Changing a nanobody's interface with a DUF3307 protein

The target is a DUF3307 domain-containing protein from Alphaproteobacteria: MILEPLLWMLIGHALADYPLQGDWLSRAKNHTLSLVPGEAIWPGALMCHAAIHAGAVQLATGSWVLAGAEFVAHAAIDHAKCAGRISYNTDQLLHVLCKAVWLGLLNTLVT

The starting binder is a nanobody: DVQLVESGGGLVQPGGSLRLSCAASGFISDDYEQGWFRQAPGKEREFIGAILIKSDLPYYAVSEKGRFTISRDNSKNTLYLQMNSLRPEDTAVYYCAAGKYTPDDDPFGTFDYWGQGTLVTVSS

Co-folded model of the target and the binder:
Amino acid sequence: MILEPLLWMLIGHALADYPLQGDWLSRAKNHTLSLVPGEAIWPGALMCHAAIHAGAVQLATGSWVLAGAEFVAHAAIDHAKCAGRISYNTDQLLHVLCKAVWLGLLNTLVT
Amino acid sequence: DVQLVESGGGLVQPGGSLRLSCAASGFISDDYEQGWFRQAPGKEREFIGAILIKSDLPYYAVSEKGRFTISRDNSKNTLYLQMNSLRPEDTAVYYCAAGKYTPDDDPFGTFDYWGQGTLVTVSS
Repeated sequence: MILEPLLWMLIGHALADYPLQGDWLSRAKNHTLSLVPGEAIWPGALMCHAAIHAGAVQLATGSWVLAGAEFVAHAAIDHAKCAGRISYNTDQLLHVLCKAVWLGLLNTLVT
Repeated sequence: DVQLVESGGGLVQPGGSLRLSCAASGFISDDYEQGWFRQAPGKEREFIGAILIKSDLPYYAVSEKGRFTISRDNSKNTLYLQMNSLRPEDTAVYYCAAGKYTPDDDPFGTFDYWGQGTLVTVSS
């Protein structure tokens, strides 16, 4: 059973979502806020944040397909959180659930 | 314990400018944010914007069109709201708020301390 990639994906999530996300990024990625009047900077900020998470998944799994899946999923979940559609705890649960799904897909890809 | 007192509200003509002040008494540490809200008659309280004290980072509700500027004077423990190009729809009671900011995915924070509000009337 390939359980070690799940451990590293969860470690990567913890690093990317907490110490690698500072005050600026947490506000800049939020489409309901404006840090620079007249400029919509949230798409770039959100995409960069999601790319860090995608990179962590690639490092844990060796799969660019799963990294791409993480990029899209992470951006979508964070966007919903910023919109107030989901709570902090739901947001984190969905991110962890994504890693479990990636583990399952990784086992399929190896066959 | 933090107490907040707004000042600077009043009557102003459309197109005018007004600067609101919010003097804080008591200790406000770096892990706080301060913000401005408003409530027009018959409407729900609306977020305008806030400033993260530690990073000195102002941010605004996306619905704001750049007419309002938030700043803070750290030496006086005072928050400011500069309002330009005022319109009759800006008429409201303006509230100052403060609370411990939450650095994860809750950018509005939980505001624990509120002022009593200052009335701004924009009318010809």

The site centres on target D23, W24 and R27, which lie in a helix, and the loop from N30 to L35 that follows. Target Y18, K81 and Y88 extend it. The nanobody meets this mix of charged and hydrophobic groups mainly through CDR2 and CDR3. Its CDR1 residue E33 also forms a salt bridge with target R27, while its framework residues Y60 and V62 make backbone hydrogen bonds with target S34 and T32, respectively.

Every structure here, and every gain, loss or neutral result, is computed rather than measured. Numbering is sequential along each chain, not by an antibody scheme, and residues belong to the binder unless marked as the target's. Each mutant is built on and compared with the baseline, the best design so far, beginning with the starting nanobody.

1. The first mutant is L57W+Y59V+T102Y+F108I. In CDR2, L57 rests against target W24 and L35, and Y59 against target R27, L33 and L35. In CDR3, F108 meets target L33, while T102 has no regular partner. Predicted affinity falls, and the mutant cannot be placed reliably on the target. Reshaping several hydrophobic contacts may spoil their fit, but no single change can be blamed.

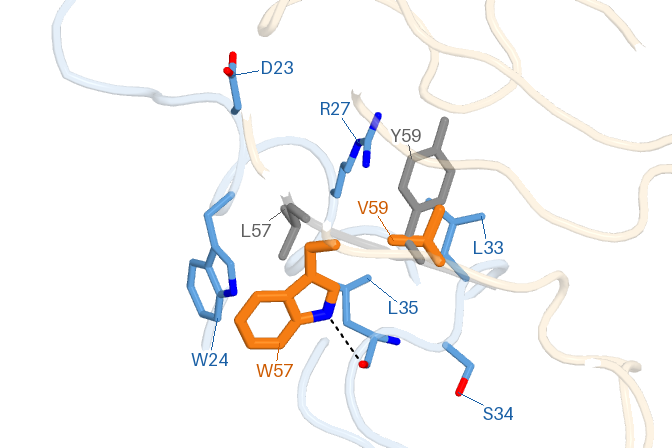
Y59V and L57W, with old side chains in gray, new ones in orange, and target D23, W24, R27, L33, S34 and L35 in blue. The close-ups each come from a single predicted structure, whose polar contacts are dashed; only those that persist from model to model count as bonds in the text.

2. T102D puts a negative charge at a CDR3 position with no lasting target contact. Predicted affinity is about unchanged, so the baseline stays. The aspartate finds no partner either, which probably explains the tolerance, although P107 stops leaning on target R27.

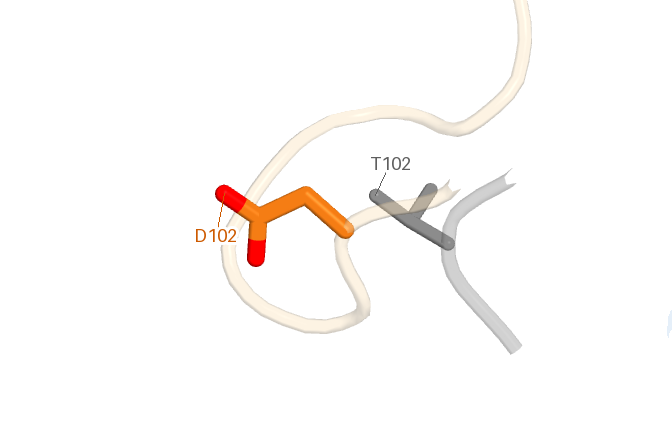
T102D, with no target residue close enough to draw.

3. In L52K+D104L+P107I+F108D, CDR2 residue L52 starts against target D23 and R27, and D104 against target Y18 and Y88. P107 has a backbone hydrogen bond to target R27 and, like F108, touches target L33. The mutant is a poorer predicted binder. Its position is uncertain, but placing charges where hydrophobic side chains met the target is a plausible cost.

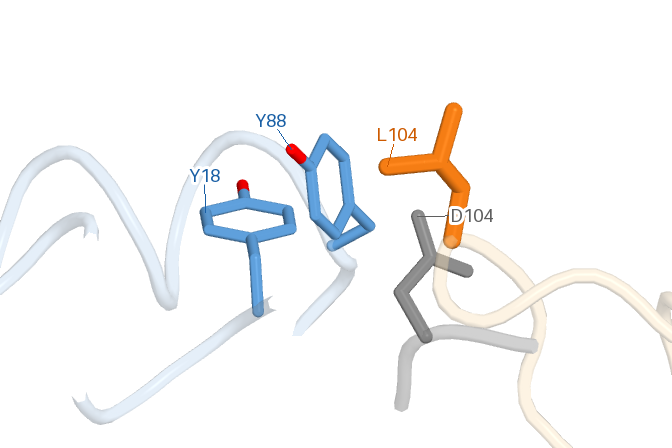
D104L beside target Y18 and Y88.

4. Y101F removes the hydroxyl from a CDR3 ring lying against target D23 and R27. The mutant is predicted to bind about as well as the baseline and is not kept. Phenylalanine retains both neighbours, suggesting that the hydroxyl is dispensable. Elsewhere, P107 eases away from target R27, and F108 from target L33.

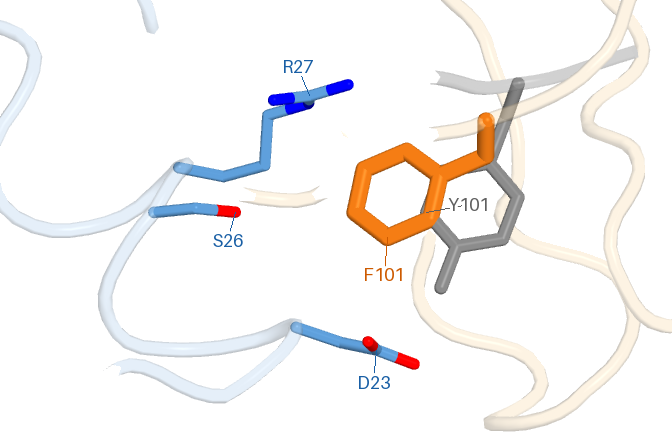
Y101F with target D23, S26 and R27.

5. L52G+Y101E+P103H+F108M replaces L52 and Y101, which both meet target D23 and R27, along with P103, which grazes target S26, and F108, next to target L33. Predicted affinity falls, and no dependable arrangement emerges. Glycine removes a side chain and glutamate may repel target D23, though neither effect is tested separately.

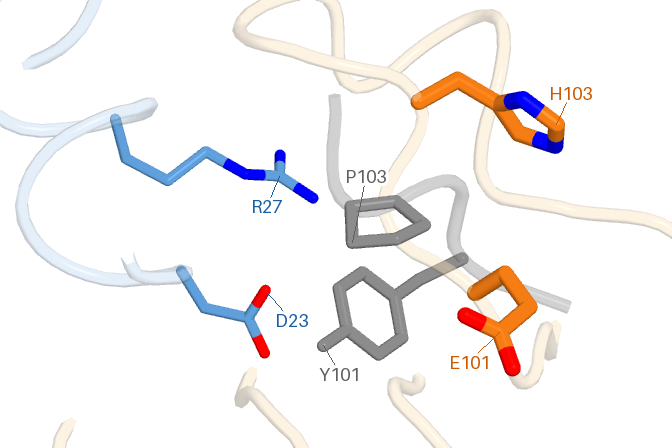
Y101E and P103H near target D23 and R27.

6. Next comes L52W+L57M+T102D+D105E. The leucines cover target D23, W24, R27 and L35, T102 is unengaged, and D105 lies against target K81 with a backbone hydrogen bond to it. This mutant is predicted to bind far worse, and its contacts cannot be assigned. Since T102D alone is neutral, suspicion falls on the other changes, with crowding by tryptophan one possibility.

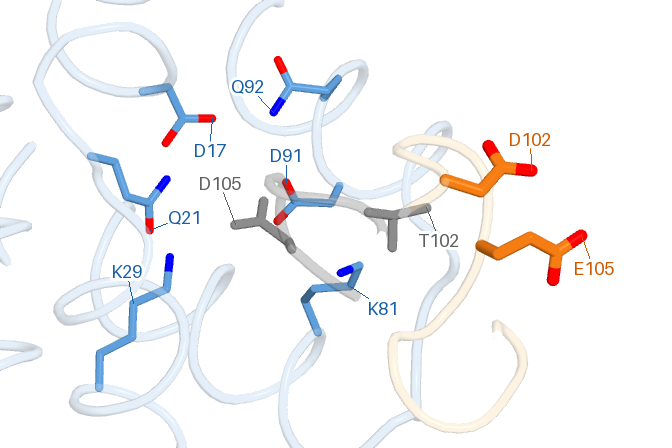
D105E and T102D laid onto the baseline's pose, with target D17, Q21, K29, K81, D91 and Q92.

7. L52I+P58I+G99S+T102D alters the leucine against target D23 and R27, a CDR2 proline that skims target L35, and two CDR3 residues without steady partners. Predicted affinity holds about level, and the baseline is retained. I52 touches the leucine's partners only lightly, I58 still skims target L35, and S99 and D102 remain unengaged. L57 gains contact with target R27, perhaps offsetting the looser fit at 52.

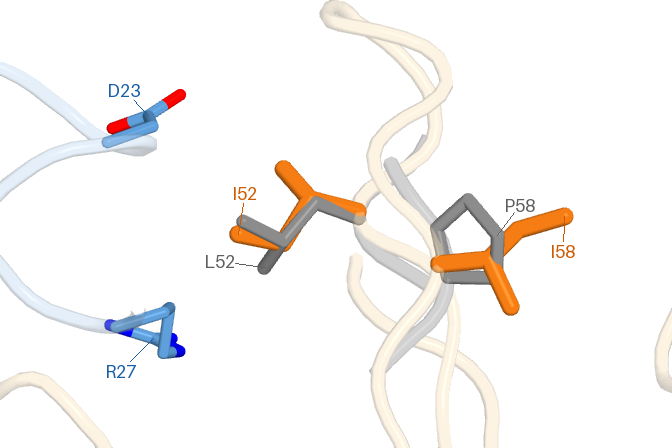
L52I and P58I with target D23 and R27.

8. L52I+S55F+Y59W+P107E surrounds target R27, which L52, Y59 and P107 all touch, while S55 in CDR2 brushes target D23. Predicted affinity falls sharply, with no trustworthy placement of the binder. L52I is tolerated in mutant 7, so the bulkier aromatics or the loss of proline's rigidity are likelier causes.

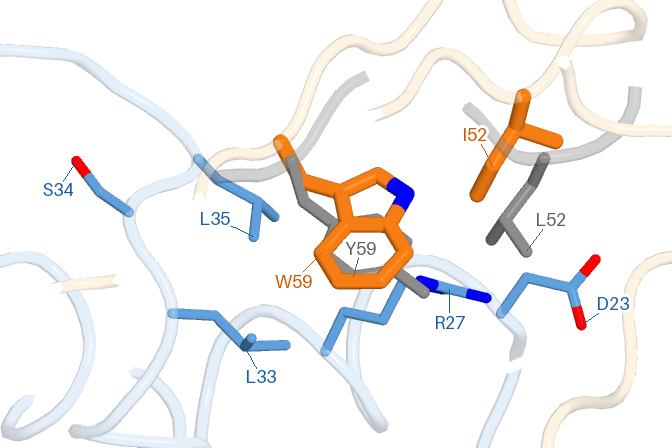
Y59W and L52I among target D23, R27, L33, S34 and L35.

9. In L52D+S55T+D104E+D106N, L52 starts against target D23 and R27, and D104 against target Y18 and Y88. S55 makes only glancing contact with target D23, as D106 does with target R27 and K81. The result is a poorer predicted binder of uncertain geometry. An aspartate at 52 might repel target D23, but the other changes could also contribute.

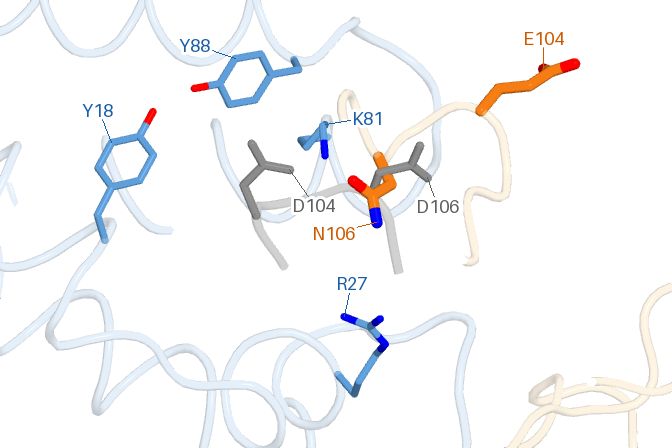
D104E and D106N laid onto the baseline's pose, with target Y18, R27, K81 and Y88.

10. D105S shortens and neutralizes a CDR3 residue that adjoins target K81. Predicted affinity is essentially the same, and the change is not adopted. Serine keeps the backbone hydrogen bond to target K81 but sits less snugly, and F108 loses contact with target L33. The carboxylate at 105 therefore seems unnecessary here.

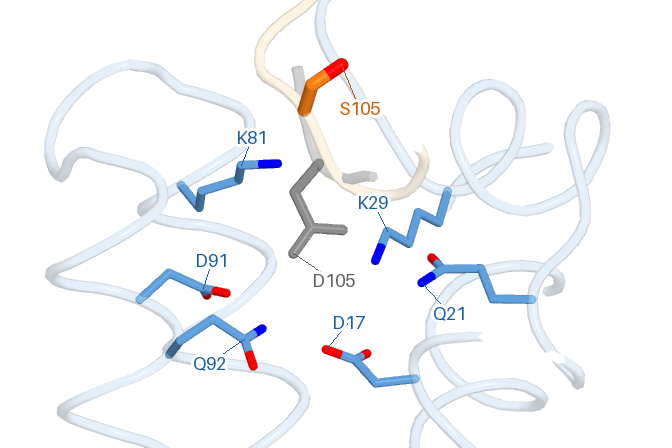
D105S with target D17, Q21, K29, K81, D91 and Q92.

11. P58I+Y59D+Y101K+P107V replaces P58, at the edge of target L35, and three residues touching target R27, of which Y59 and P107 also reach target L33. The mutant is a far poorer predicted binder, and its new contacts are unresolved. Exchanging both tyrosines for charged residues probably strips away useful aromatic surface, though the prolines may matter too.

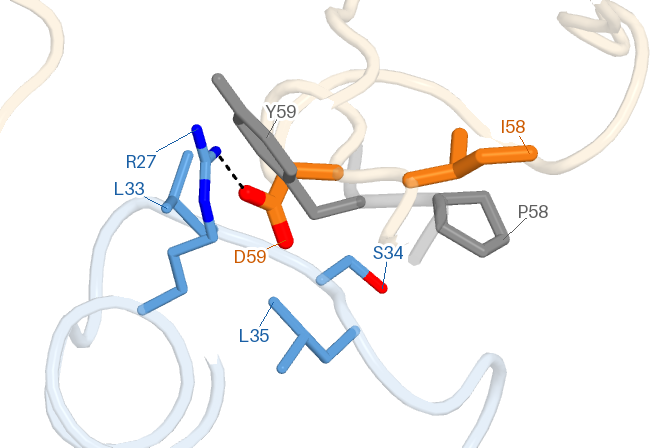
Y59D and P58I beside target R27, L33, S34 and L35.

12. L57K puts lysine where leucine nestles against target W24 and L35. Predicted affinity falls, and the binder no longer settles into a clear position. Both partners are hydrophobic, so they probably suit a nonpolar side chain better than a charged amine that prefers water.

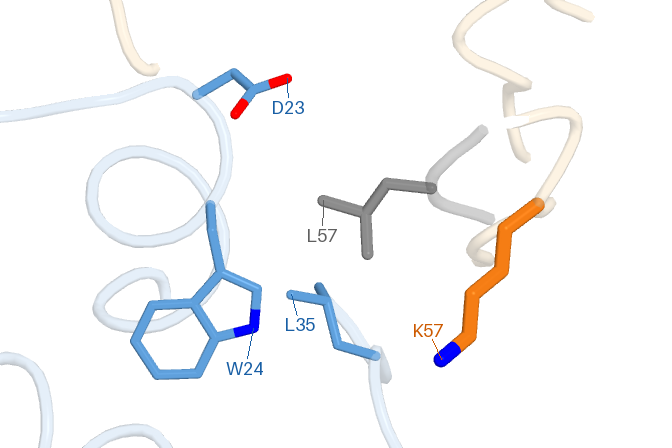
L57K with target D23, W24 and L35.

13. L52N swaps the leucine against target D23 and R27 for a polar residue of similar size. The mutant is predicted to bind worse and yields no reliable complex. Charged residues also have nonpolar carbon stems, and leucine may be covering these, which would fit the tolerance of isoleucine in mutant 7.

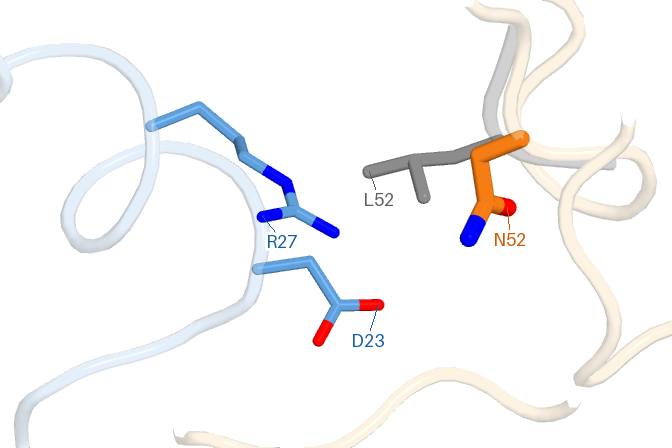
L52N next to target D23 and R27.

14. L52D+D104E+D105N+D106S changes that same leucine and the run of CDR3 aspartates facing target Y18, Y88 and K81. Predicted affinity falls, leaving the binding geometry unclear. A polar residue at 52 could be enough, given mutant 13, but its effect cannot be separated from the loss of negative charge near target K81.

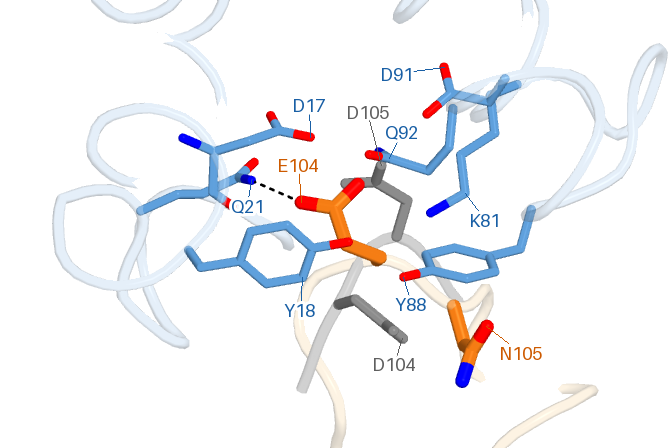
D104E and D105N with target residues including Y18, K81 and Y88.

15. Y101F+T102D+P103K+F108H lies wholly in CDR3. Y101 meets target D23 and R27, T102 lacks a partner, P103 grazes target S26, and F108 rests on target L33. Predicted affinity rises, and this mutant becomes the baseline. F101 keeps the tyrosine's contacts, D102 brushes target R27, and K103 lies against target S26 and hydrogen-bonds to the backbone of target D17. H108 only skims target T32, and L52 loses contact with target R27. Lysine's long reach is a plausible explanation, since Y101F and T102D are each neutral alone, but F108H or the combination could be responsible.

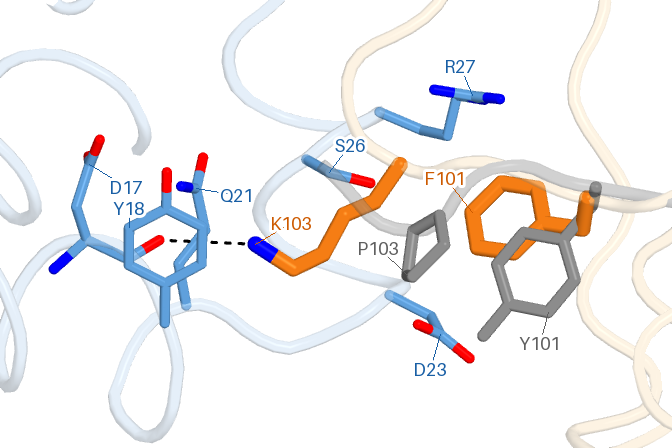
P103K and Y101F with target D17, Y18, Q21, D23, S26 and R27.

16. K54R exchanges one positive residue for another at a CDR2 position with no consistent target contact. The mutant is a better predicted binder and is carried forward as the baseline. R54 forms a salt bridge with target D23, probably because arginine's longer reach and broad guanidinium group suit that carboxylate. CDR3 gains contacts too: D105 makes a backbone hydrogen bond to target R27, while D106 hydrogen-bonds to target N30 and settles against target K81.

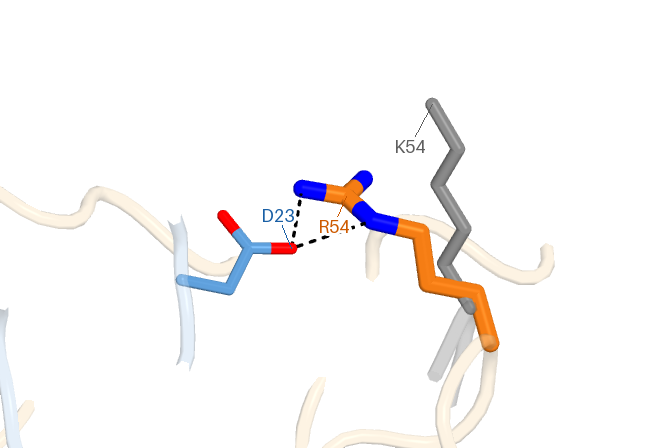
K54R with target D23.

17. F111W enlarges a CDR3 aromatic that has no sustained contact with the target. Predicted affinity falls, so F111 stays. Tryptophan finds no target partner either. P107 gains contact with target L33, but D105 and D106 lose the contacts they acquired in mutant 16. The larger ring may act indirectly, by shifting the loop.

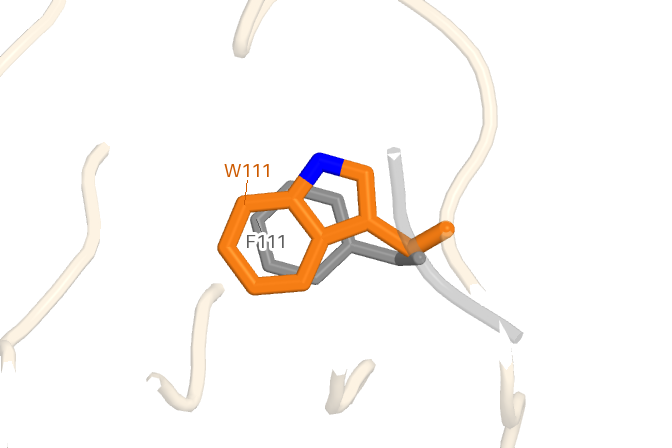
F111W, with no target residue within drawing distance.

18. D106N removes the charge from a CDR3 residue that now forms a salt bridge with target K81, hydrogen-bonds to target N30 and lies against target K81 and C82. The mutant is predicted to bind worse, and D106 is retained. Asparagine only grazes target N30, K81, C82 and G84, and P107 loses a backbone hydrogen bond to target N30. Because the two side chains are so alike in shape, the charge is probably what holds this part of the loop in place.

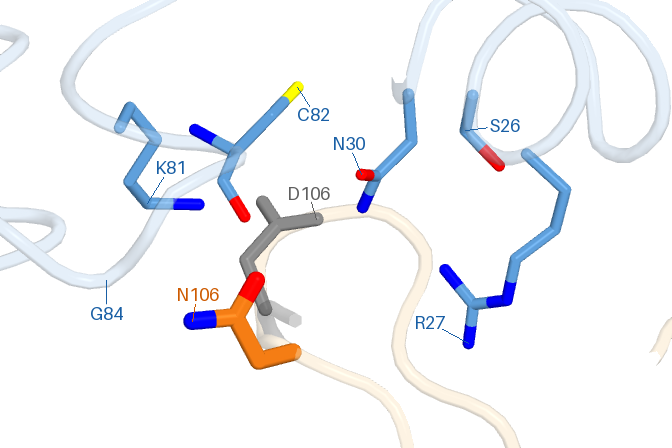
D106N among target S26, R27, N30, K81, C82 and G84.

The best design overall is mutant 16, which carries K54R+Y101F+T102D+P103K+F108H. It is predicted to bind far better than the starting nanobody, with moderate confidence in the modelled interface.

Its sequence is: DVQLVESGGGLVQPGGSLRLSCAASGFISDDYEQGWFRQAPGKEREFIGAILIRSDLPYYAVSEKGRFTISRDNSKNTLYLQMNSLRPEDTAVYYCAAGKFDKDDDPHGTFDYWGQGTLVTVSS

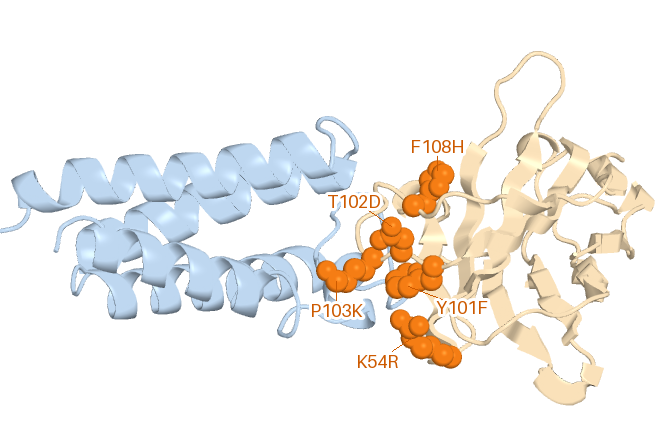
The whole final complex, with the target in pale blue, the binder in pale orange and side chains that differ from the start as orange spheres.

The predictions favor a binder that pairs this target's charges with their opposites: E33 with target R27, R54 with target D23, and D106 with target K81. Single changes support arginine over lysine at 54 and aspartate over asparagine at 106. The role of E33 rests on the modelled structure alone, as do the backbone bonds from Y60 and V62 to the target loop.

Around these pairs, the predictions favor medium-sized hydrophobic side chains at 52, against target D23, and at 57, against target W24. Either tyrosine or phenylalanine serves at 101, against target D23 and R27. Y59 spans target R27, L33 and L35 and seems worth keeping, although it is only ever changed alongside other residues. The same caution applies to D104, next to target Y88, and P107, next to target N30. K103 and H108 belong to a favorable combination, but neither has a firm target contact in the final model. Position 102 accepts aspartate and, in the starting design, 105 accepts serine.

The predictions argue against a polar residue at 52, lysine at 57, loss of the charge at 106 and extra bulk at 111, and they generally disfavor drastic changes to several contact residues at once.